Student: What surface does this antibody Fv cover? Its target is a helix-turn-helix transcriptional regulator from Cystobacterineae.

Target sequence: MTARDMEATGRTLLAYLTEVRLARARELLNASDEAVSQVAHRVGYEDAATFTALFRRHHEQTPTAYRESSRGSAG

Starting design: VH: EVQLVESGGGLVQPGGSLRLSCAASGFILSLDFMHWVRQAPGKGLEWVASILSALRYTSYADSVKGRFTISADTSKNTAYLQMNSLRAEDTAVYYCARAGHDEDDPYSYGLLFAYWGQGTLVTVSS VL: DIQMTQSPSSLSASVGDRVTITCRASQSISNYLAWYQQKPGKAPKLLIYSASTLQSGVPSRFSGSRSGTDFTLTISSLQPEDFATYYCQQDRMFPLTFGQGTKVEIK

Folding the sequences together gives this model.
Amino acid sequence: MTARDMEATGRTLLAYLTEVRLARARELLNASDEAVSQVAHRVGYEDAATFTALFRRHHEQTPTAYRESSRGSAG
Amino acid sequence: EVQLVESGGGLVQPGGSLRLSCAASGFILSLDFMHWVRQAPGKGLEWVASILSALRYTSYADSVKGRFTISADTSKNTAYLQMNSLRAEDTAVYYCARAGHDEDDPYSYGLLFAYWGQGTLVTVSS
Amino acid sequence: DIQMTQSPSSLSASVGDRVTITCRASQSISNYLAWYQQKPGKAPKLLIYSASTLQSGVPSRFSGSRSGTDFTLTISSLQPEDFATYYCQQDRMFPLTFGQGTKVEIK
Repeated sequence: MTARDMEATGRTLLAYLTEVRLARARELLNASDEAVSQVAHRVGYEDAATFTALFRRHHEQTPTAYRESSRGSAG
Repeated sequence: EVQLVESGGGLVQPGGSLRLSCAASGFILSLDFMHWVRQAPGKGLEWVASILSALRYTSYADSVKGRFTISADTSKNTAYLQMNSLRAEDTAVYYCARAGHDEDDPYSYGLLFAYWGQGTLVTVSS
Repeated sequence: DIQMTQSPSSLSASVGDRVTITCRASQSISNYLAWYQQKPGKAPKLLIYSASTLQSGVPSRFSGSRSGTDFTLTISSLQPEDFATYYCQQDRMFPLTFGQGTKVEIK
């Protein structure tokens, strides 16, 4: 997606925003035991179920499973 | 939980400048569209500017382009509106607002105003 | 730019009346339309998004509908707390634009 495309419609920016939000969510999940619902709210999702579905679609695992797998490899 | 608190309004002469602040809590400001919306006395709502810091995106209403600059400081979780070359028609209550989410489209987040601050009054008068 | 034409600009109604406010977009905006309520001296409050979805905490007497580029906000039985100004707003693309507002007053 180019800068020109982003200026043409705000909806295109929302697709890129999802990627950025999920990247930040991974950082938060790894950094603490903060509840998944709180991580969702901090990165911009009011509905934790929506967040979980998006996370699963992009990572093929739930936020909880992701956190557990990250810690298992480290420890 | 979510709070938006505007400050920086006041009385200013035409041609003058003001900087408005919107202190945010309860969310990571840079991961959301933040907006300024204004309302002149007795008039309707007018969108002024938006920023999405994570993507370094800004957009402005034609009426303020070249005069106003929206910005954010992620370390302070605060958005700003720098207003230069102020005119009488810029007199308004200025609200900061946070975009909401679009639950019907999980890959798209709406450009709607789900959370609003209390507003700060800017009066441009001789 | 997308123009939002809202009608009527004002109306008078009694408690219990059915109230209908319409908003027309100058081009297709799909269902990317929100409705706001604003009372004097207060910030606007989101009522409806995606044309027909009620925001959490909004009474069920409020409803929204879409037919093409025509959008309708309906209050099925007006209550004393519903006397306010109502705005539509398209959230399809920048610049974000509002209708001019509809003031609902006590008859």

Tutor: It covers a helical face where Leu13, Leu14 and Leu17 form a hydrophobic patch, bordered by Arg11, Arg21, Arg24 and a loop carrying Glu46. H: and L: mark the binder's heavy and light chains, each numbered sequentially; unprefixed residues are the target's. All structures and effects here come from a prediction model, and real binding may differ.

Student: Should H:p.Leu31Asp with H:p.Pro106Ser go into affinity maturation?

Tutor: H:Leu31, in CDR-H1, packs against Arg24 and Val43, its backbone hydrogen-bonding to Arg21; H:Pro106, in CDR-H3, grazes Thr18, Thr50 and Leu54. No, the pair is predicted to undermine binding. The model cannot place this candidate reliably. Lost packing or a floppier loop might be responsible.

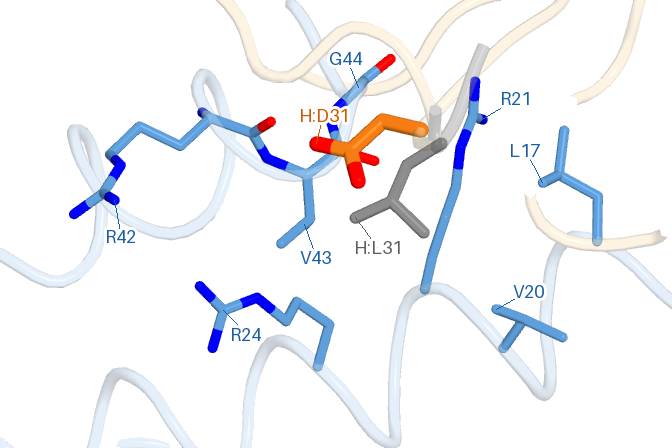
H:p.Leu31Asp near Arg21, Arg24 and Val43, with the old side chain gray, the new orange and target residues blue. In every panel, a dashed line is a polar contact in that particular model; a bond that most other predictions lack is treated as absent in the text.

Student: What does H:p.Ile28Val do to the interaction?

Tutor: H:Ile28, in CDR-H1, lies against Arg24 and Arg42, with a backbone hydrogen bond to the latter. Valine loosens the predicted interaction. No dependable pose emerges; perhaps the shorter side chain cannot reach the arginines' nonpolar stems.

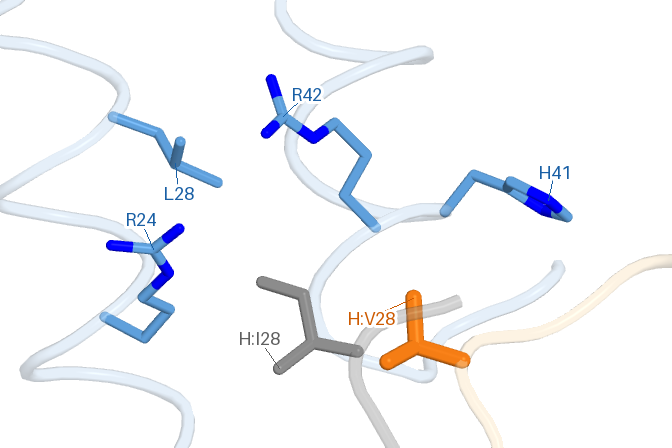
H:p.Ile28Val beside Arg24 and Arg42.

Student: Is the L:p.Arg92His candidate going to bind worse?

Tutor: L:Arg92, in CDR-L3, only brushes Thr9 and Arg11. No, it should bind about equally, by prediction. Histidine's contacts are similarly faint, so probably little is at stake. The starting design remains the working design.

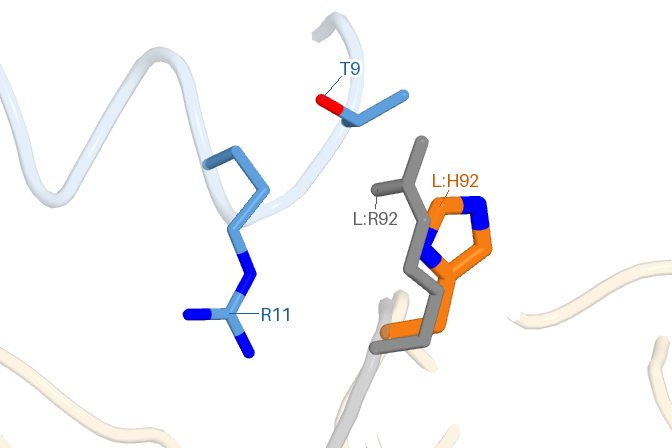
L:p.Arg92His near Thr9 and Arg11.

Student: Do H:p.Leu31Asn and H:p.Ser108Asp make a weaker binder?

Tutor: H:Leu31 rests on Arg24 and Val43, while H:Ser108, in CDR-H3, skims Arg11. No, predicted binding is essentially unchanged. H:Asn31 hydrogen-bonds to Arg21 and the Gly44 backbone, and H:Asp108 still skims Arg11. The pose shifts, with H:Ile28 trading both arginines for Glu46. Gains may offset losses, and neither substitution is kept.

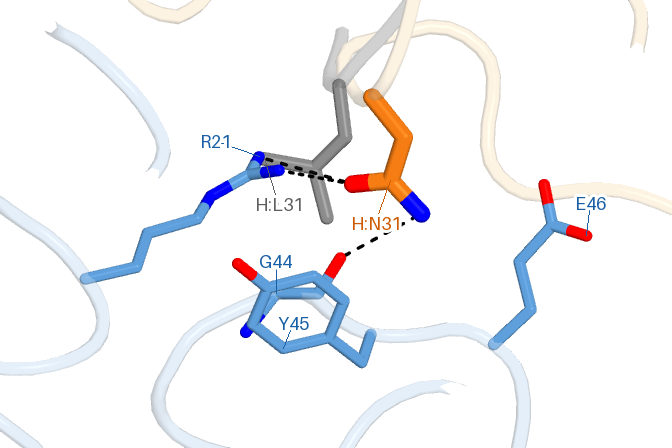
H:p.Leu31Asn with Arg21 and Gly44.

Student: Do H:p.Glu103Tyr and L:p.Phe94Asp favour binding or disfavour it?

Tutor: H:Glu103, in CDR-H3, sits near the like-charged Asp47; L:Phe94, in CDR-L3, packs on Gly10. The model says they favour it, and both enter the working design. In a shifted pose, H:Tyr103 covers Leu14, Leu17 and Arg21, while L:Asp94 barely reaches Thr2. Exchanging repulsion for hydrophobic packing plausibly helps, though the two effects cannot be separated.

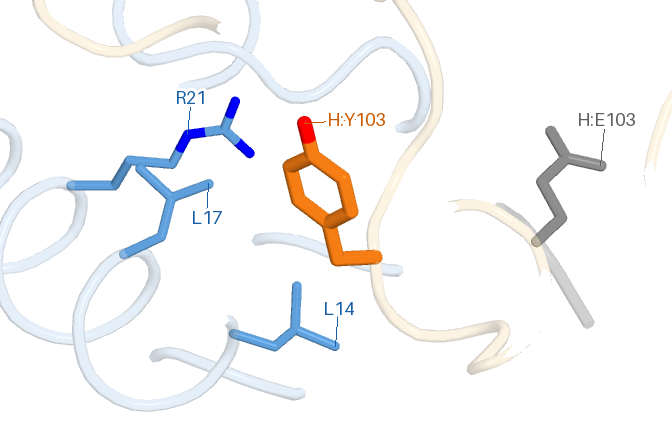
H:p.Glu103Tyr with Leu14, Leu17 and Arg21.

Student: Is L:p.Arg92Lys an improvement over that working design?

Tutor: L:Arg92 now forms a salt bridge with Glu7. No, the prediction puts lysine on par, so arginine stays. Lysine keeps the charge but hardly touches Glu7, suggesting that this bridge contributes little here.

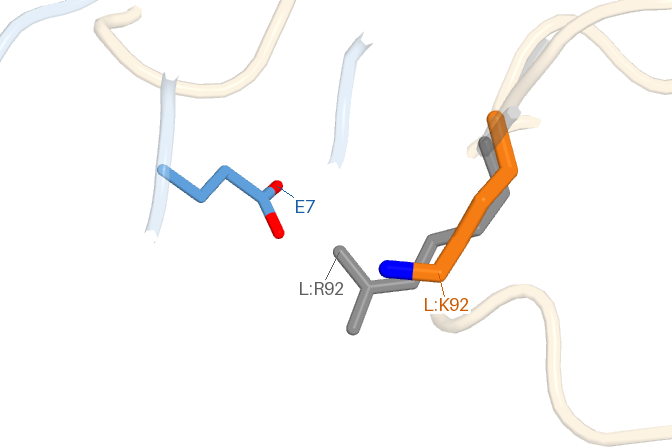
L:p.Arg92Lys near Glu7.

Student: Should H:p.Gly100Tyr with H:p.Leu112Glu go forward?

Tutor: Both are in CDR-H3, where H:Gly100 grazes Glu46 and H:Leu112 has no consistent target contact. No, they seem to undermine predicted binding severely. The pose becomes uncertain. A bulky ring replacing glycine, or a charge replacing leucine, could distort the loop.

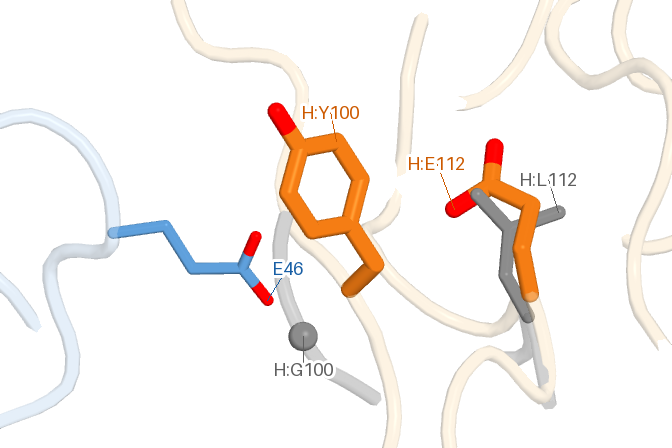
H:p.Gly100Tyr and H:p.Leu112Glu, shown with Glu46.

Student: And what do H:p.Leu31Ile and H:p.Phe33Tyr do to the interaction?

Tutor: H:Leu31 now nestles among Val20, Arg21, Arg24 and Val43; nearby H:Phe33 just brushes Leu13. They loosen the modelled interaction greatly, leaving no trustworthy pose. Isoleucine's earlier branching may fit poorly, or tyrosine's hydroxyl may be unwelcome beside the hydrophobic patch.

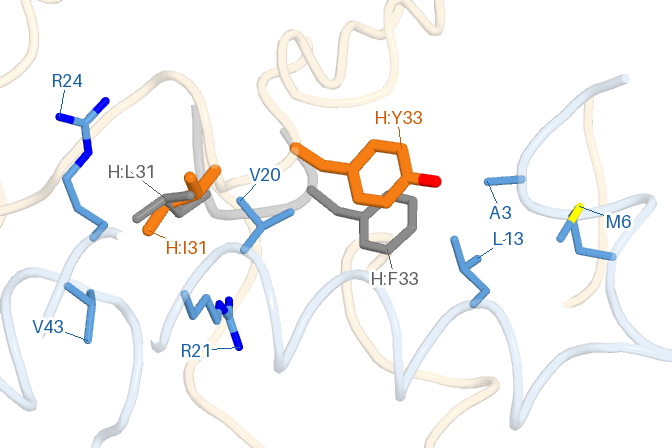
H:p.Leu31Ile and H:p.Phe33Tyr with Leu13, Val20, Arg21, Arg24 and Val43.

Student: Will the H:p.Leu111Phe candidate bind worse?

Tutor: H:Leu111, in CDR-H3, makes no lasting contact with the target at this stage. No, it is predicted to bind better, and becomes the working design. Phenylalanine makes none either, so contacts do not explain the gain.

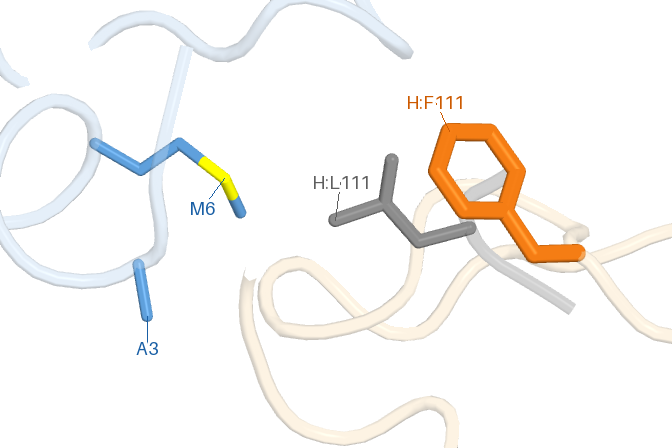
H:p.Leu111Phe, shown with Ala3 and Met6.

Student: Does H:p.Ala54Phe make the binder weaker?

Tutor: H:Ala54, in CDR-H2, lightly touches Val20. Yes, far weaker in the prediction. The model finds no convincing placement, possibly because a ring needs more room than this site offers, however hydrophobic its surroundings.

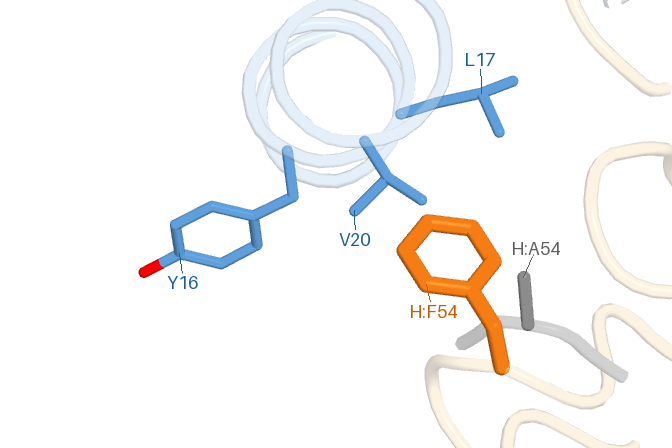
H:p.Ala54Phe near Tyr16, Leu17 and Val20.

Student: Is binding favoured or disfavoured by H:p.Tyr103Leu with H:p.Tyr109Ser?

Tutor: In the current pose, H:Tyr103 only grazes Leu14, and H:Tyr109, also in CDR-H3, packs on Leu13. Disfavoured, the model says. H:Leu103 does pack against Leu14 and Leu17, but H:Ser109 loses steady contact. Removing that ring from the hydrophobic patch is a likely cost, though it is not tested alone.

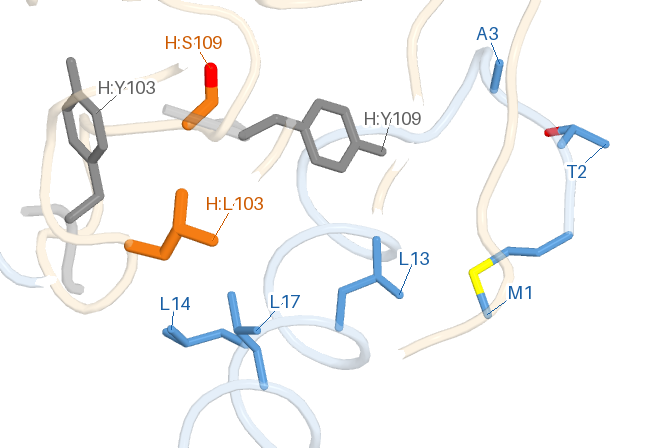
H:p.Tyr103Leu and H:p.Tyr109Ser with Leu13, Leu14 and Leu17.

Student: Do H:p.Leu31Tyr and H:p.Gly100Tyr improve on the working design?

Tutor: H:Leu31 occupies its niche between Val20, Arg21, Arg24 and Val43, and H:Gly100 skims Glu46. No, they are a large predicted step backward. H:Tyr31 packs on Leu17, Arg21, Val43 and Gly44; H:Tyr100 finds no steady partner. The pose moves, breaking the H:Asp32 salt bridge to Arg21 and the H:Ile28 backbone bond to Arg42. Added bulk probably displaces these anchors.

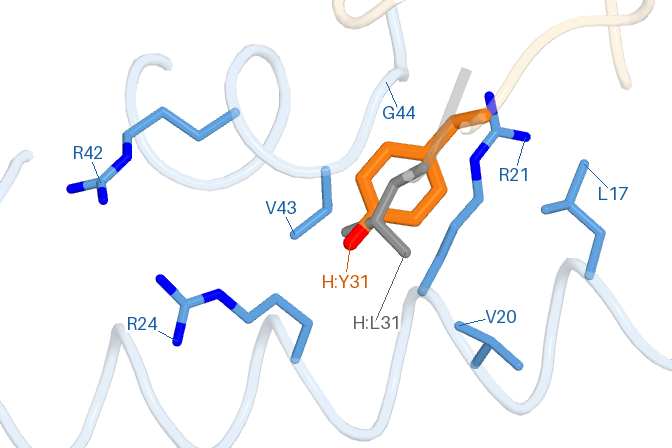
H:p.Leu31Tyr with Leu17, Arg21, Val43 and Gly44.

Student: Do H:p.Phe27Tyr and H:p.Asp32Phe belong in the maturation round?

Tutor: In CDR-H1, H:Phe27 brushes His41 and Arg42, while H:Asp32 pairs with Arg21. No, they are expected to undermine binding badly. No reliable pose remains. Phenylalanine cannot form the salt bridge, a plausible cause, although H:Tyr27 may contribute.

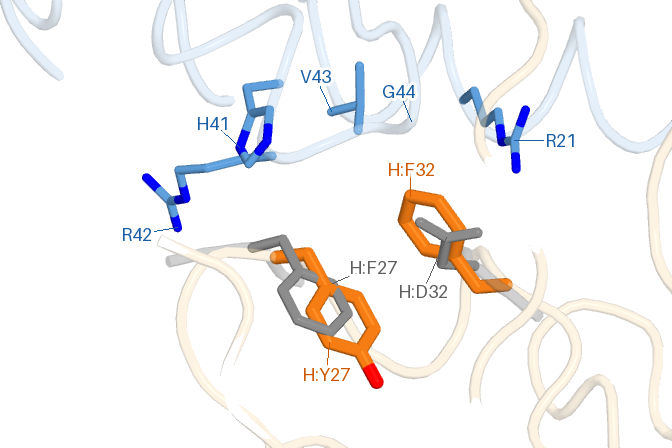
H:p.Phe27Tyr and H:p.Asp32Phe near Arg21, His41 and Arg42.

Student: Say what H:p.Ser108Asp and L:p.Asp91Leu do to the interaction.

Tutor: H:Ser108 barely meets Leu14, and L:Asp91, in CDR-L3, no longer holds its original partner Arg11. They tighten the computed interaction, and both are kept. H:Asp108 and L:Leu91 merely graze Leu14 and Met6 respectively, while H:Tyr103 gains packing on Leu17. The benefit may be indirect, perhaps from removing an unpaired light-chain charge.

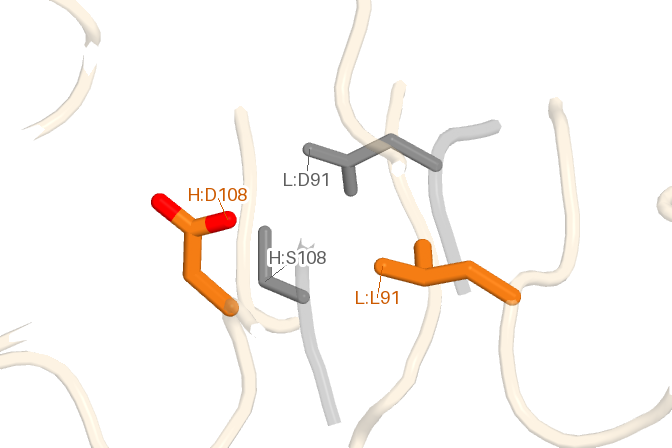
H:p.Ser108Asp and L:p.Asp91Leu, with no target residue close enough to be drawn.

Student: Is the L:p.Met93Tyr candidate going to bind worse?

Tutor: L:Met93, in CDR-L3, brushes Arg4 and Met6. No, better according to the model, so it joins the working design. Tyrosine lies against Ala3, Arg4 and Asp5, while L:Ile2 gains packing on Ala3 and L:Arg92 on Asp5. The broad ring probably gives the target's N-terminal segment a surface to settle on.

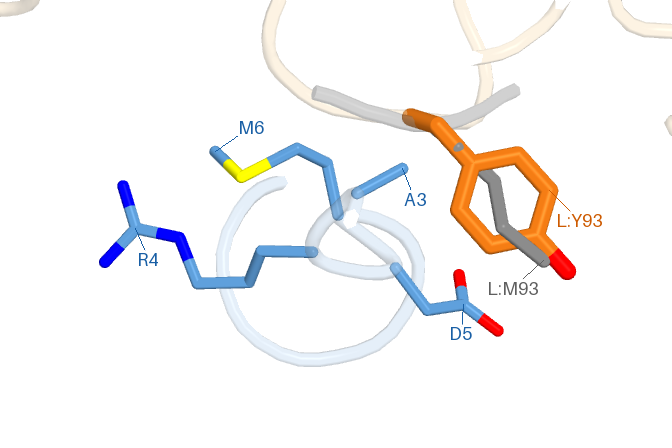
L:p.Met93Tyr with Ala3, Arg4 and Asp5.

Student: Do H:p.Asp32Gln and H:p.Leu55Ile weaken the binder?

Tutor: H:Asp32 bridges to Arg21, and H:Leu55, in CDR-H2, covers Leu13, Tyr16 and Leu17. Yes, predicted binding is weaker. H:Gln32 hydrogen-bonds to Arg21 and the Gly44 backbone but offers no charge, and H:Ile55 loses Leu17. H:Arg98 also loses its bond to Gly44. Any of these losses could matter.

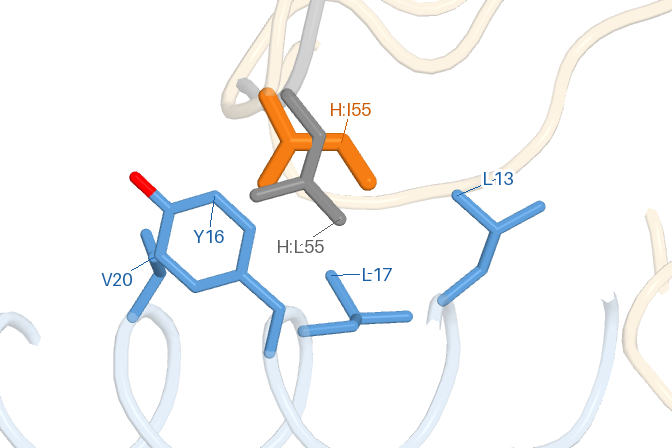
H:p.Leu55Ile with Leu13, Tyr16 and Leu17.

Student: Do H:p.Gly100Tyr and L:p.Tyr93Ile favour binding?

Tutor: H:Gly100 grazes Glu46, while L:Tyr93 supports Ala3, Arg4 and Asp5. They disfavour it in the model. H:Tyr100 packs on Glu46, but H:Arg98 loses its bonds to Glu46 and Gly44, and L:Ile93 only skims the N-terminal segment. Crowding at one site and lost packing at the other may both contribute.

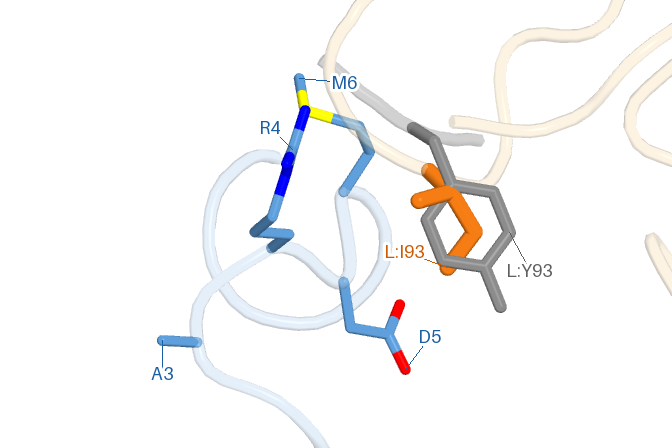
L:p.Tyr93Ile near Arg4, Asp5 and Met6.

Student: Which design comes out best overall?

Tutor: The one carrying H:p.Glu103Tyr, H:p.Ser108Asp, H:p.Leu111Phe, L:p.Asp91Leu, L:p.Met93Tyr and L:p.Phe94Asp. It is predicted to bind far better than the start, with a confidently modelled interface.

Its sequence: VH: EVQLVESGGGLVQPGGSLRLSCAASGFILSLDFMHWVRQAPGKGLEWVASILSALRYTSYADSVKGRFTISADTSKNTAYLQMNSLRAEDTAVYYCARAGHDYDDPYDYGFLFAYWGQGTLVTVSS VL: DIQMTQSPSSLSASVGDRVTITCRASQSISNYLAWYQQKPGKAPKLLIYSASTLQSGVPSRFSGSRSGTDFTLTISSLQPEDFATYYCQQLRYDPLTFGQGTKVEIK

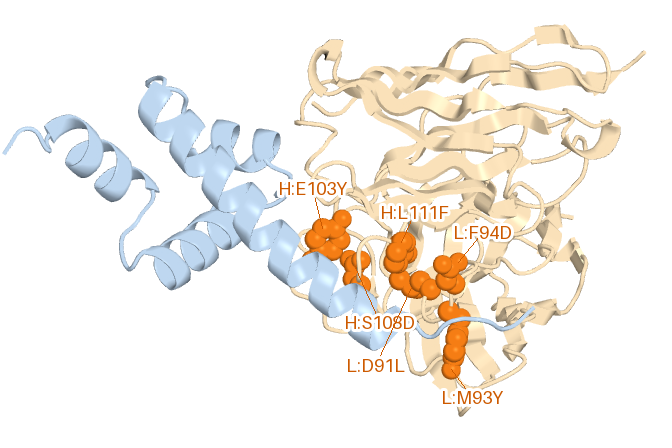
The final complex, with the target pale blue, the binder pale orange and substituted side chains as orange spheres.

Student: So what does this target want from a binder?

Tutor: The predictions favour hydrophobic cover for Leu13, Leu14 and Leu17, supplied by H:Phe33, H:Leu52, H:Leu55, H:Tyr103 and H:Tyr109. Beside that patch, they favour aliphatic H:Ile28 and H:Leu31 against Arg24, although asparagine at 31 appears tolerable. Opposite charges anchor the edges, with H:Asp32 meeting Arg21 and H:Arg98 meeting Glu46. The N-terminal segment suits an aromatic L:Tyr93, flanked by L:Asp94 pairing with Arg4 and L:Arg92 with Asp5 and Glu7; H:Phe111 ends up against Met6.

They argue against shortening H:Ile28 or putting a ring in place of H:Ala54. Less certainly, since these substitutions come in pairs, they also discourage enlarging H:Gly100 or H:Leu31, removing the charge of H:Asp32, and giving up the rings of H:Tyr109 and L:Tyr93.